# Editing a nanobody against a FlgN family protein

The target was a FlgN family protein from Dermatophilaceae, and its sequence may represent a single domain.

Target sequence: MTEPRIKDETQLALSDLSTGLWRIHDLLESLQYKLEVQNVLIETGRSQWLGRSTQEIELVIESLRETELMRVVDVAPVCDLLGLPQDTPLSQIAQAAPSPWDHVLEEHRLALAHATQELSLLSRSNSDMLEISYRAVQDTLERFNHSPEGTTYTARGSREAGRSHHLIDHIG

Starting nanobody: QLQLVESGGGLVQAGGSLRLSCTASGSVDRMGWFRQGPGKEREFVAYIHLRTGKIYYADSVKGRFTISRDNAKNTLYLQMNSLKSEDTAVYYCAAVSAGNPGEFVWGKGTRVTVSS

The predicted pose of the binder on its target:
């Protein structure tokens, strides 16, 4: 007769996780936009705006770091409700999630991987022109990923001795 | 604007106990504790999902730390027992606002020092 309470809580937890992943993606897109604007300012010699441009980039990076610290709050309930280990990568969480969340989470994972790759390419191709912003971006991306191509998002957020946080699946 | 006020930090001998408090000024959805030790990055300690009542702990504190709450006072507690020197840190309360989904709020922190 009535819906199981576990199904309702699982959908809420998946919705919370999806909102968190969407926020990360939105911040990455904002970062890409601001880096592209800064590149234009450099190329056209508009140095009077570089201080403001750098400050705007730093604010987005700080927002990304704050969002990363809260990711354990979003992932842990999903892992618990799906019967998965707390260090389960996002790709495996997506595979275990009920429809339509399996598709939703996989799309998030792909979007985040694409955004991270675009930012890495932008930073590398303009490293001499974007030196200040490049270093901040690469440091932030490394906190999301262990390698330029490897990404992981897990419930475990604790860092000791400089251990990394992973944004999307361990790709190796 | 949601605000979090921590209290209860201090100096305590190894093996001792301490209770931290965090009072929220408004409605919260999720609430918990993080900490930052000397020269370390901020790390997760424990949190509660207020809708479900589920509580999660970092492995390093399981069995020693206990979250509890007083809903009438809008206050979260962290009971810390069997304290070790590696528990020395600034402890931060963090919450997700019920009124602004996805918005994270941090307290200013309360210092805990565990002496030998």
């Amino acid at each position: 007769m009535t819906e199981p309470r576990i199904k309702d809580e699982t959908q809420l937890a998946l919705s919370d996780l999806s909102t968190g992943l969407w926020r990360i993606h939105d911040l990455l897109e904002s970062l890409q936009y601001k880096l592209e604007v800064q590149n234009v300012l450099i190329e056209t010699g508009r140095s009077q705006w570089l201080g403001r441009s750098t400050q705007e980039i730093e604010l987005v990076i700080e927002s990304l770091r704050e969002t990363e610290l809260m990711r354990v709050v979003d992932v842990a309930p999903v892992c618990d409700l799906l019967g998965l280990p707390q260090d389960t990568p996002l790709s495996q969480i997506a595979q275990a999630a009920p429809s339509p969340w399996d598709h939703v989470l996989e799309e998030h994972r792909l979007a985040l991987a694409h955004a991270t790759q675009e930012l890495s390419l932008l930073s590398r191709s303009n490293s001499d022109m974007l030196e200040i912003s490049y270093r901040a971006v690469q440091d932030t991306l490394e906190r999301f990923n262990h390698s330029p191509e490897g990404t992981t998002y897990t419930a475990r957020g604790s860092r000791e001795a400089g251990r990394s946080h992973h944004l999307i699946d361990h790709i190796g | 604007q949601l605000q979090l006020v921590e209290s209860g930090g201090g100096l305590v001998q190894a093996g001792g106990s301490l209770r931290l408090s965090c009072t929220a000024s408004g409605s919260v959805d999720r609430m918990g504790w993080f900490r930052q030790g000397p020269g370390k990055e901020r790390e997760f300690v424990a949190y509660i999902h207020l809708r479900t009542g589920k509580i999660y702990y970092a492995d390093s504190v399981k069995g020693r730390f206990t979250i509890s709450r007083d809903n009438a006072k809008n206050t979260l507690y962290l009971q810390m027992n069997s304290l070790k020197s590696e528990d020395t840190a600034v402890y931060y309360c963090a919450a997700v606002s019920a009124g602004n989904p996805g918005e994270f709020v941090w307290g200013k922190g309360t210092r805990v020092t565990v002496s030998s």

The site was helical. Target residues Leu69, Met70, Val72, Val73, Ala76 and Pro77 formed a nonpolar strip, accompanied by acidic Glu66, Asp74 and Asp80, while a second stretch presented Glu9, Leu12, Asp16, Thr19 and Arg23. Numbering is sequential along each chain and follows no antibody scheme.

All structures and effects on binding described here were computed, not measured. A script chose the edits, making each variant from the current lead, the best design up to that point.

## The binding loops and the acidic border

The first variant combined R51H and Y56S in the nanobody's CDR2 region, and predicted binding was reduced relative to the start. Arg51 had only grazed target Leu12 and Asp16, whereas Tyr56 had rested on target Ala76, Pro77 and Asp80. Losing that ring was a plausible cost, but the variant could not be placed reliably, and neither edit was tested alone.

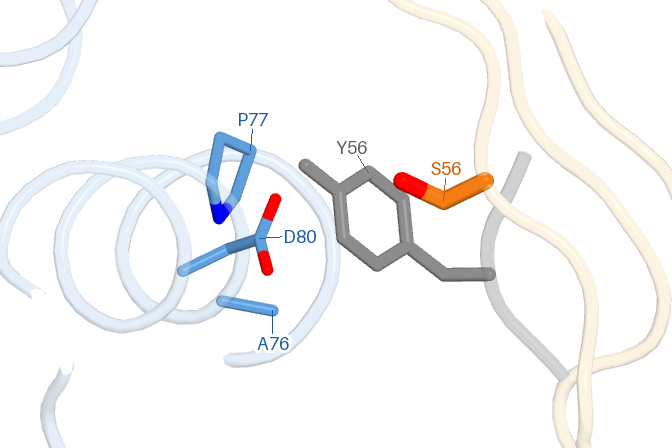
Y56S beside target Ala76, Pro77 and Asp80, with the old side chain gray, the new one orange and target residues blue. In every panel, a dashed line is a polar contact in that particular model; a bond that most other predictions lack is treated as absent in the text.

R30L, in CDR1, was computed to be strongly unfavorable. Arg30 had formed salt bridges to target Asp16 and Asp74, linking both stretches of the site. No dependable model of the new complex emerged, but leucine offers neither the charge nor the reach to pair with those carboxylates.

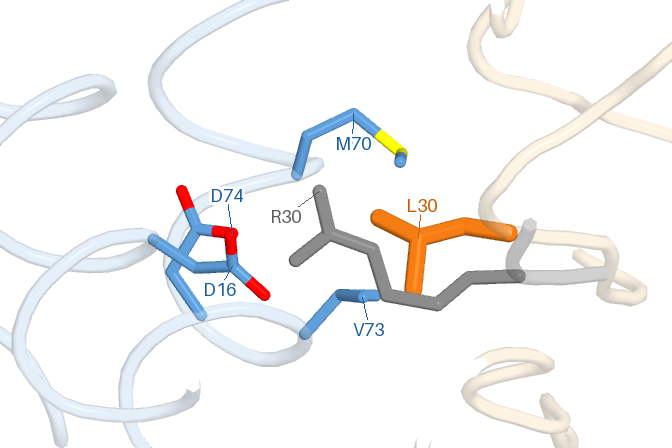
R30L among target Asp16, Met70, Val73 and Asp74.

E103D, in CDR3, left predicted binding essentially unchanged and was not kept. Glu103 had lacked a consistent partner, and the shorter aspartate merely brushed target Arg23. Binder Arg51 also settled against target Leu12, without evident benefit.

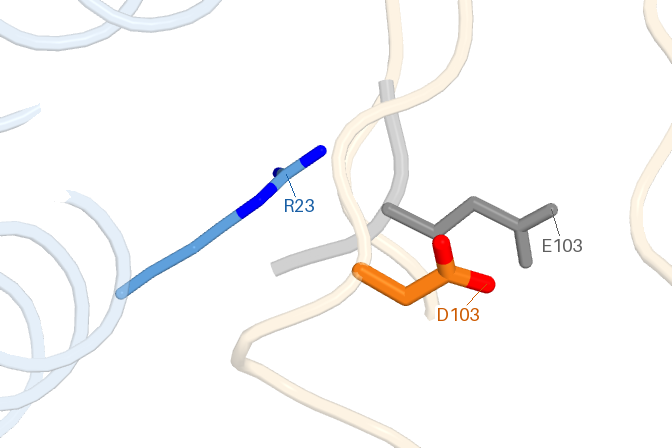
E103D near target Arg23.

Y56W was predicted to destabilize the complex. Tyrosine's packing against target Ala76, Pro77 and Asp80 gave way to an uncertain binding arrangement. The larger indole may have fitted that surface poorly despite being aromatic.

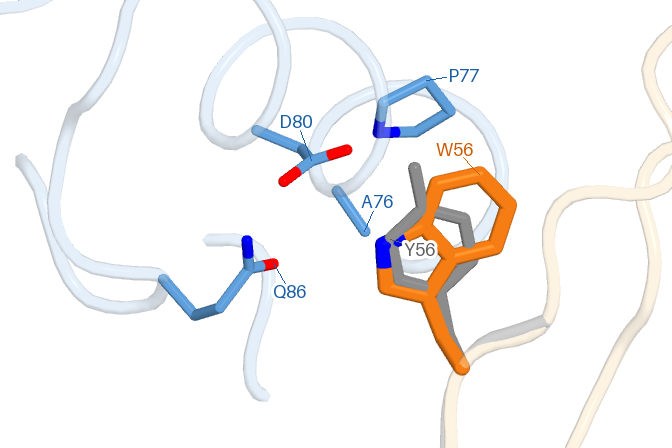
Y56W laid onto the earlier pose, with target Ala76, Pro77, Asp80 and Gln86.

With Y47F, at the base of CDR2, predicted binding was improved. Tyr47 had lain against target Val73 and Pro77 and hydrogen-bonded to the Val73 backbone. Phenylalanine gave up that bond, kept the packing and added target Ala76, suggesting that this nonpolar patch suited a ring without a hydroxyl. This variant became the current lead.

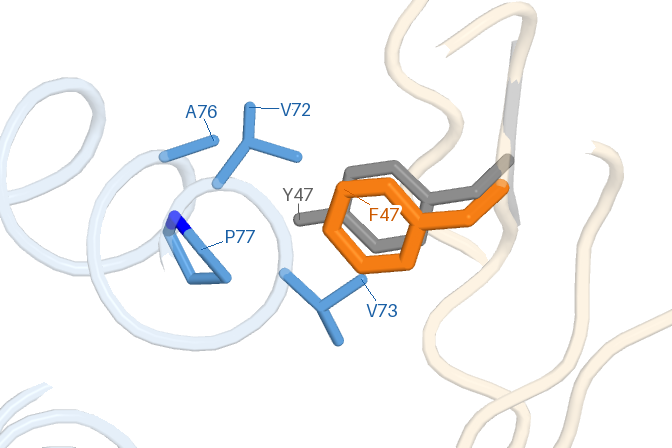
Y47F against target Val72, Val73, Ala76 and Pro77.

On that background, Y56M sharply reduced predicted binding. Tyr56 had covered target Ala76, Pro77 and Asp80, now with a hydrogen bond to Asp80, but methionine retained only Ala76. The nanobody shifted, separating its Arg30 from target Val73 and its Phe47 from target Pro77, so the tyrosine probably helped seat the wider interface.

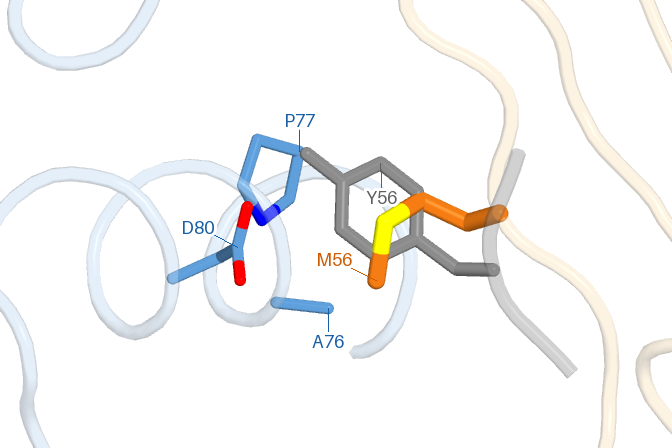
Y56M beside target Ala76, Pro77 and Asp80.

## Along the helix from Glu9 to Arg23

G102Y, in CDR3, was computed to be about neutral. The backbone hydrogen bond to target Arg23 survived, the new ring met target Thr19, and binder Arg51 gained a salt bridge to target Asp16. There was evidently room for a ring, but the added contacts brought no clear advantage, and glycine stayed.

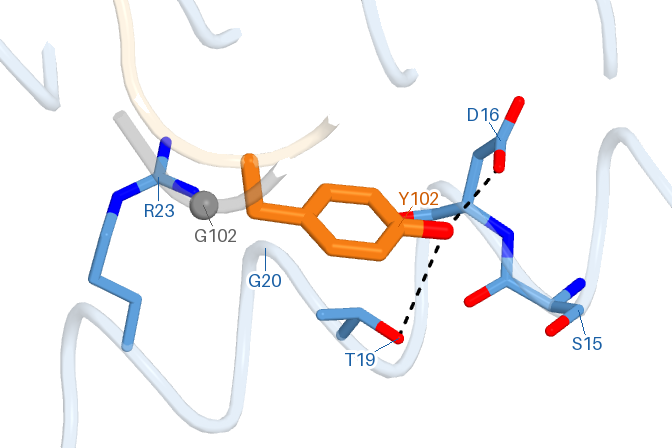
G102Y with target Ser15, Asp16, Thr19, Gly20 and Arg23.

Pairing R30S with the CDR2 edit T52N was predicted to destabilize the complex severely. Thr52 had leaned on target Glu9, while Arg30 had bridged target Asp16 and Asp74. The variant had no trustworthy placement. Given R30L, losing the arginine seemed the likelier cause, though T52N may have contributed.

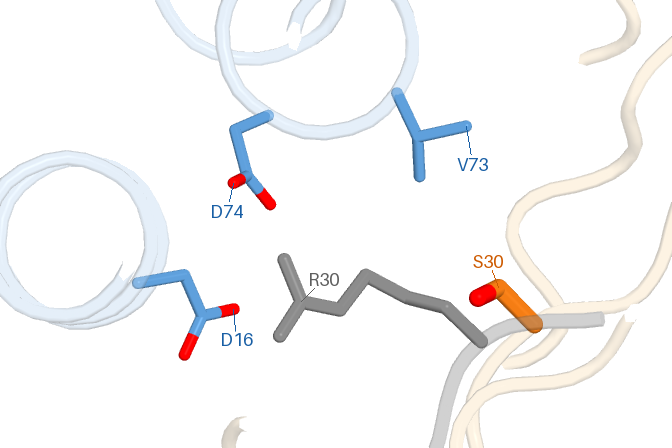
R30S near target Asp16, Val73 and Asp74.

H49F in CDR2, together with G102F, was computed to be favorable. His49 had hydrogen-bonded to target Asp16, whereas Phe49 lay on target Val73 and Pro77, natural partners for a nonpolar ring. Phe102 replaced the backbone hydrogen bond to target Arg23 with packing against Thr19 and Arg23.

Elsewhere, binder Lys54 gained a salt bridge to target Glu9 and binder Val96 reached target Met70, while binder Arg30, Phe34 and Phe44 lost some packing along the strip. Neither edit could be credited alone, and both joined Y47F in the current lead.

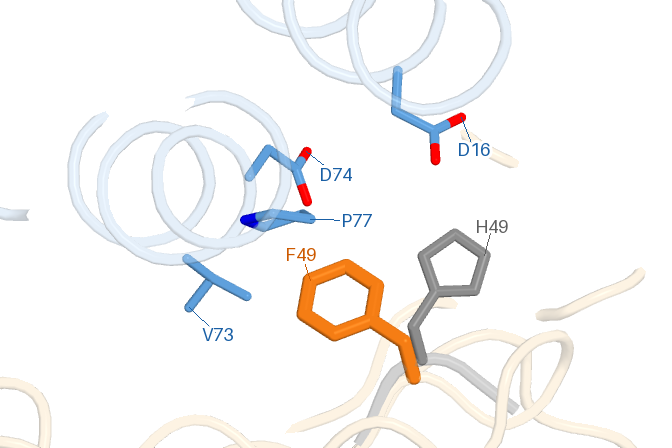
H49F among target Asp16, Val73, Asp74 and Pro77.

D29Y, in CDR1, reduced predicted binding. Asp29 had sat close to target Asp16, so removing a like charge might have been expected to help. However, tyrosine scarcely reached Asp16 and the nanobody moved. Its Phe44 and Phe104 gained contacts, but its Arg51 lost target Leu12 and its Trp106 lost target Glu66, apparently a poor exchange.

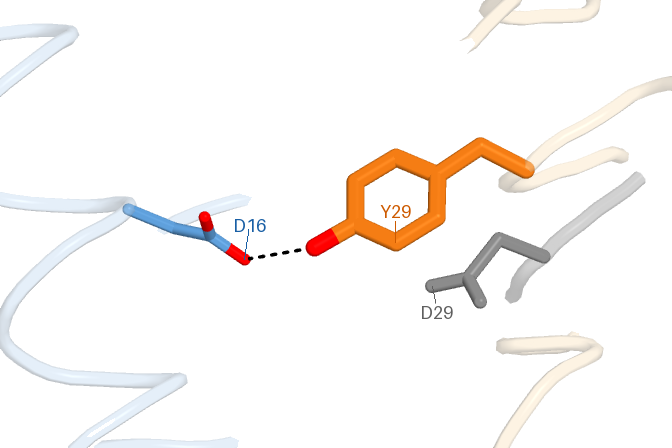
D29Y near target Asp16.

The CDR2 pair T52Y and Y56R was computed to be highly unfavorable. Tyr52 kept threonine's contact with target Glu9 and added Pro77. Arg56 stayed on target Ala76 but left Pro77 and Asp80, hydrogen-bonding to Gln86 instead. The pose changed and binder Lys54 lost its salt bridges to target Glu9 and Asp80, which may explain much of the penalty.

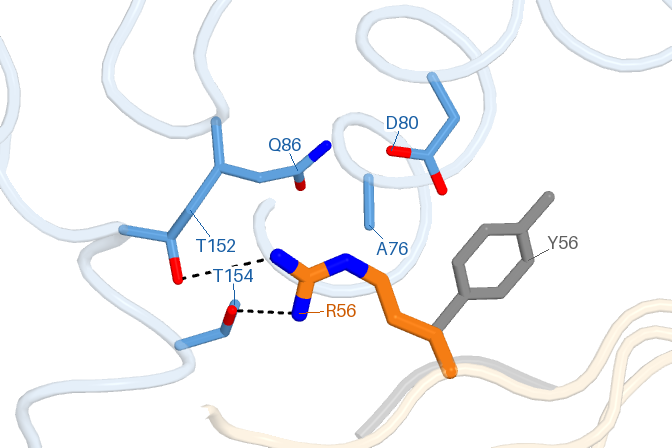
Y56R with the old binder laid onto the new pose, showing target Ala76, Asp80, Gln86, Thr152 and Thr154.

## CDR3 over Met70, Thr19 and Arg23

After F104V, predicted binding was effectively unchanged. Phe104 had rested on target Met70, which the smaller valine only skimmed. That ring contact therefore seemed dispensable, although the current lead retained it.

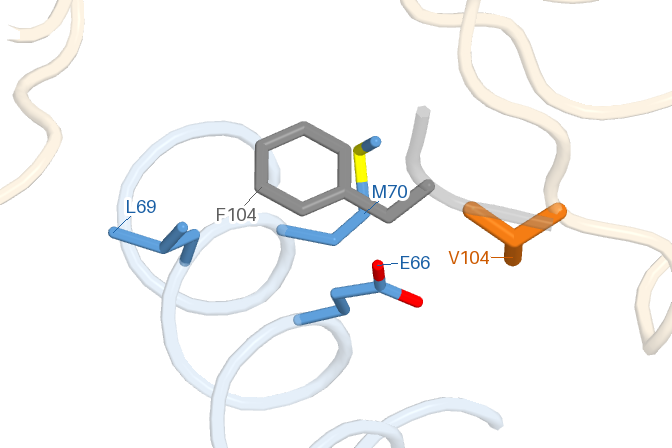
F104V beside target Glu66, Leu69 and Met70.

I55T in CDR2, combined with the reversion F102G, was predicted to destabilize the complex. Neither residue at binder position 55 engaged the target consistently. Glycine surrendered most of the packing on target Thr19 and Arg23, and binder Lys54 lost its bridge to target Glu9, though binder Phe104 gained target Thr67. The missing ring was a plausible cause, but G102Y had been neutral earlier, and an indirect effect of I55T remained possible.

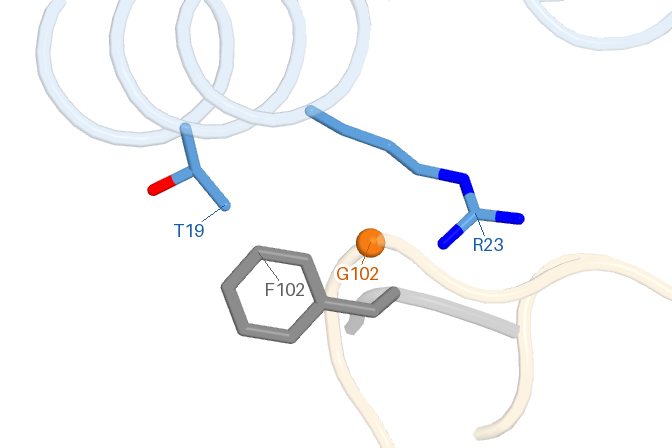
F102G near target Thr19 and Arg23.

V96I, early in CDR3, was computed to be unfavorable. Both side chains touched target Met70, so the local contact did not explain the result. The extra bulk may have acted indirectly: binder Arg30 and Arg42 lost packing on target Asp16 and Leu69, respectively, while binder Phe44 gained target Val72.

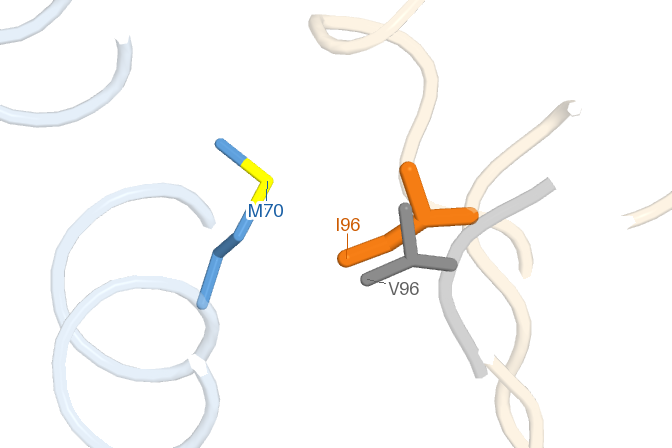
V96I against target Met70.

## From Leu12 across to Pro77

With R30Y and R51G together, predicted binding was greatly reduced. The edits removed the charge that paired with target Asp16 and Asp74 and the side chain that covered target Leu12. The resulting pose was unreliable, but the outcome matched those of the other variants lacking Arg30.

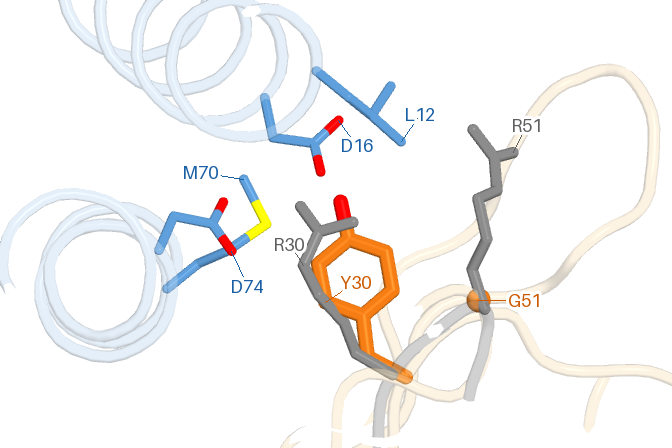
R30Y and R51G laid onto the earlier pose, with target Leu12, Asp16, Met70 and Asp74.

R51Y alone made no appreciable difference to predicted binding and was not adopted. Tyrosine lay against target Leu12 as arginine had, suggesting that this contact did not require a positive charge.

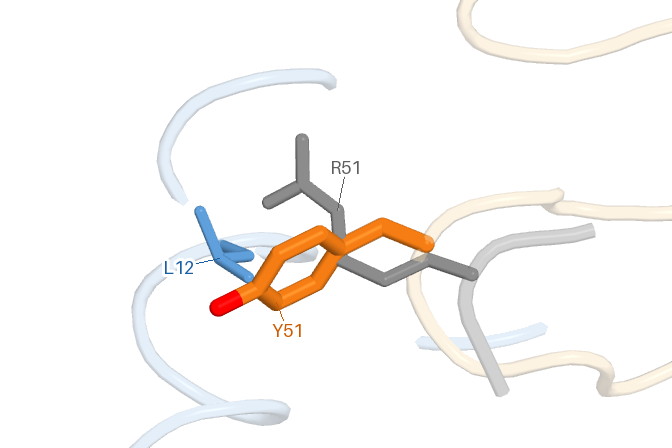
R51Y against target Leu12.

F49W with Y56L was computed to be roughly neutral. Trp49 kept target Val73 and Pro77 and added Ala76, while Leu56 preserved tyrosine's packing partners without its hydrogen bond to target Asp80. In the shifted pose, binder Phe44 and Lys54 gained nonpolar contacts, which may have compensated. The current lead stayed as it was.

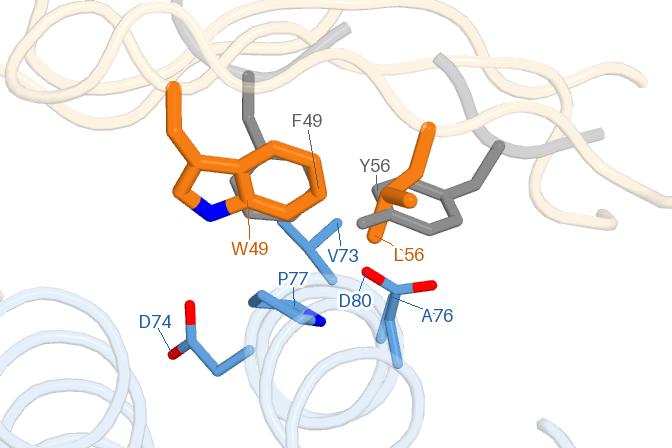
Y56L and F49W with target Val73, Asp74, Ala76, Pro77 and Asp80.

Y56W with V96F reduced predicted binding. Trp56 held only target Pro77, losing Ala76 and Asp80. Phe96 kept target Met70 and added Val73, and framework packing increased, but binder Phe49 lost target Val73 and binder Lys54 lost target Glu9. Since Y56W had been unfavorable alone, V96F could not be judged from this pair.

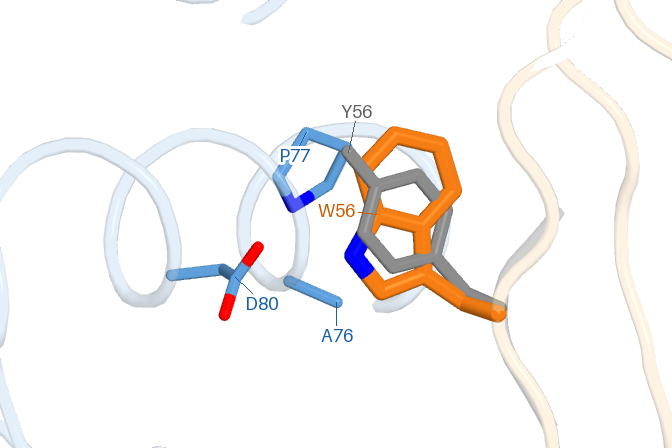
Y56W with the old binder laid onto the new pose, beside target Ala76, Pro77 and Asp80.

## The whole interface

The best design carried Y47F, H49F and G102F. Its predicted binding was greatly improved over the start, and its interface was modelled with moderate confidence.

Final nanobody: QLQLVESGGGLVQAGGSLRLSCTASGSVDRMGWFRQGPGKEREFVAFIFLRTGKIYYADSVKGRFTISRDNAKNTLYLQMNSLKSEDTAVYYCAAVSAGNPFEFVWGKGTRVTVSS

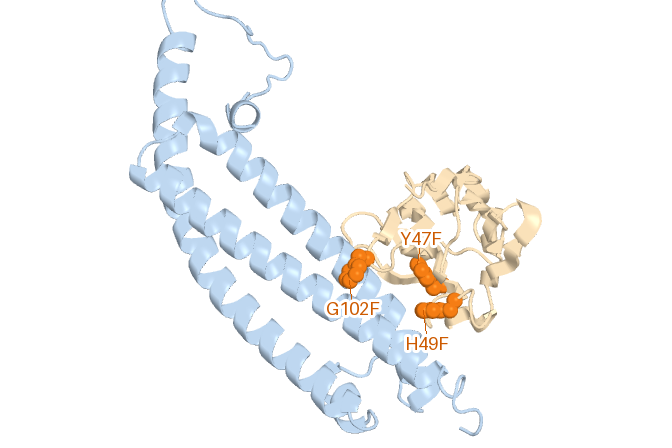
The final complex, with the target pale blue, the binder pale orange and side chains differing from the start as orange spheres.

The predictions favored a nonpolar center bordered by complementary charges. On the binder, that meant phenylalanines at 47 and 49 over the target's Val73 and Pro77 patch, Arg30 between target Asp16 and Asp74, and Tyr56 across target Ala76, Pro77 and Asp80. Binder Val96 was preferred to isoleucine against target Met70, and Phe102 may have helped at target Thr19 and Arg23. Binder Lys54 supplied further salt bridges, though it was never edited.

The predictions argued most consistently against removing Arg30. Replacing Tyr56 was also costly, except with leucine alongside Trp49, and tyrosine at 29 was a poor remedy for the nearby like charge. Binder positions 51 and 104 looked more forgiving, accepting tyrosine and valine, respectively.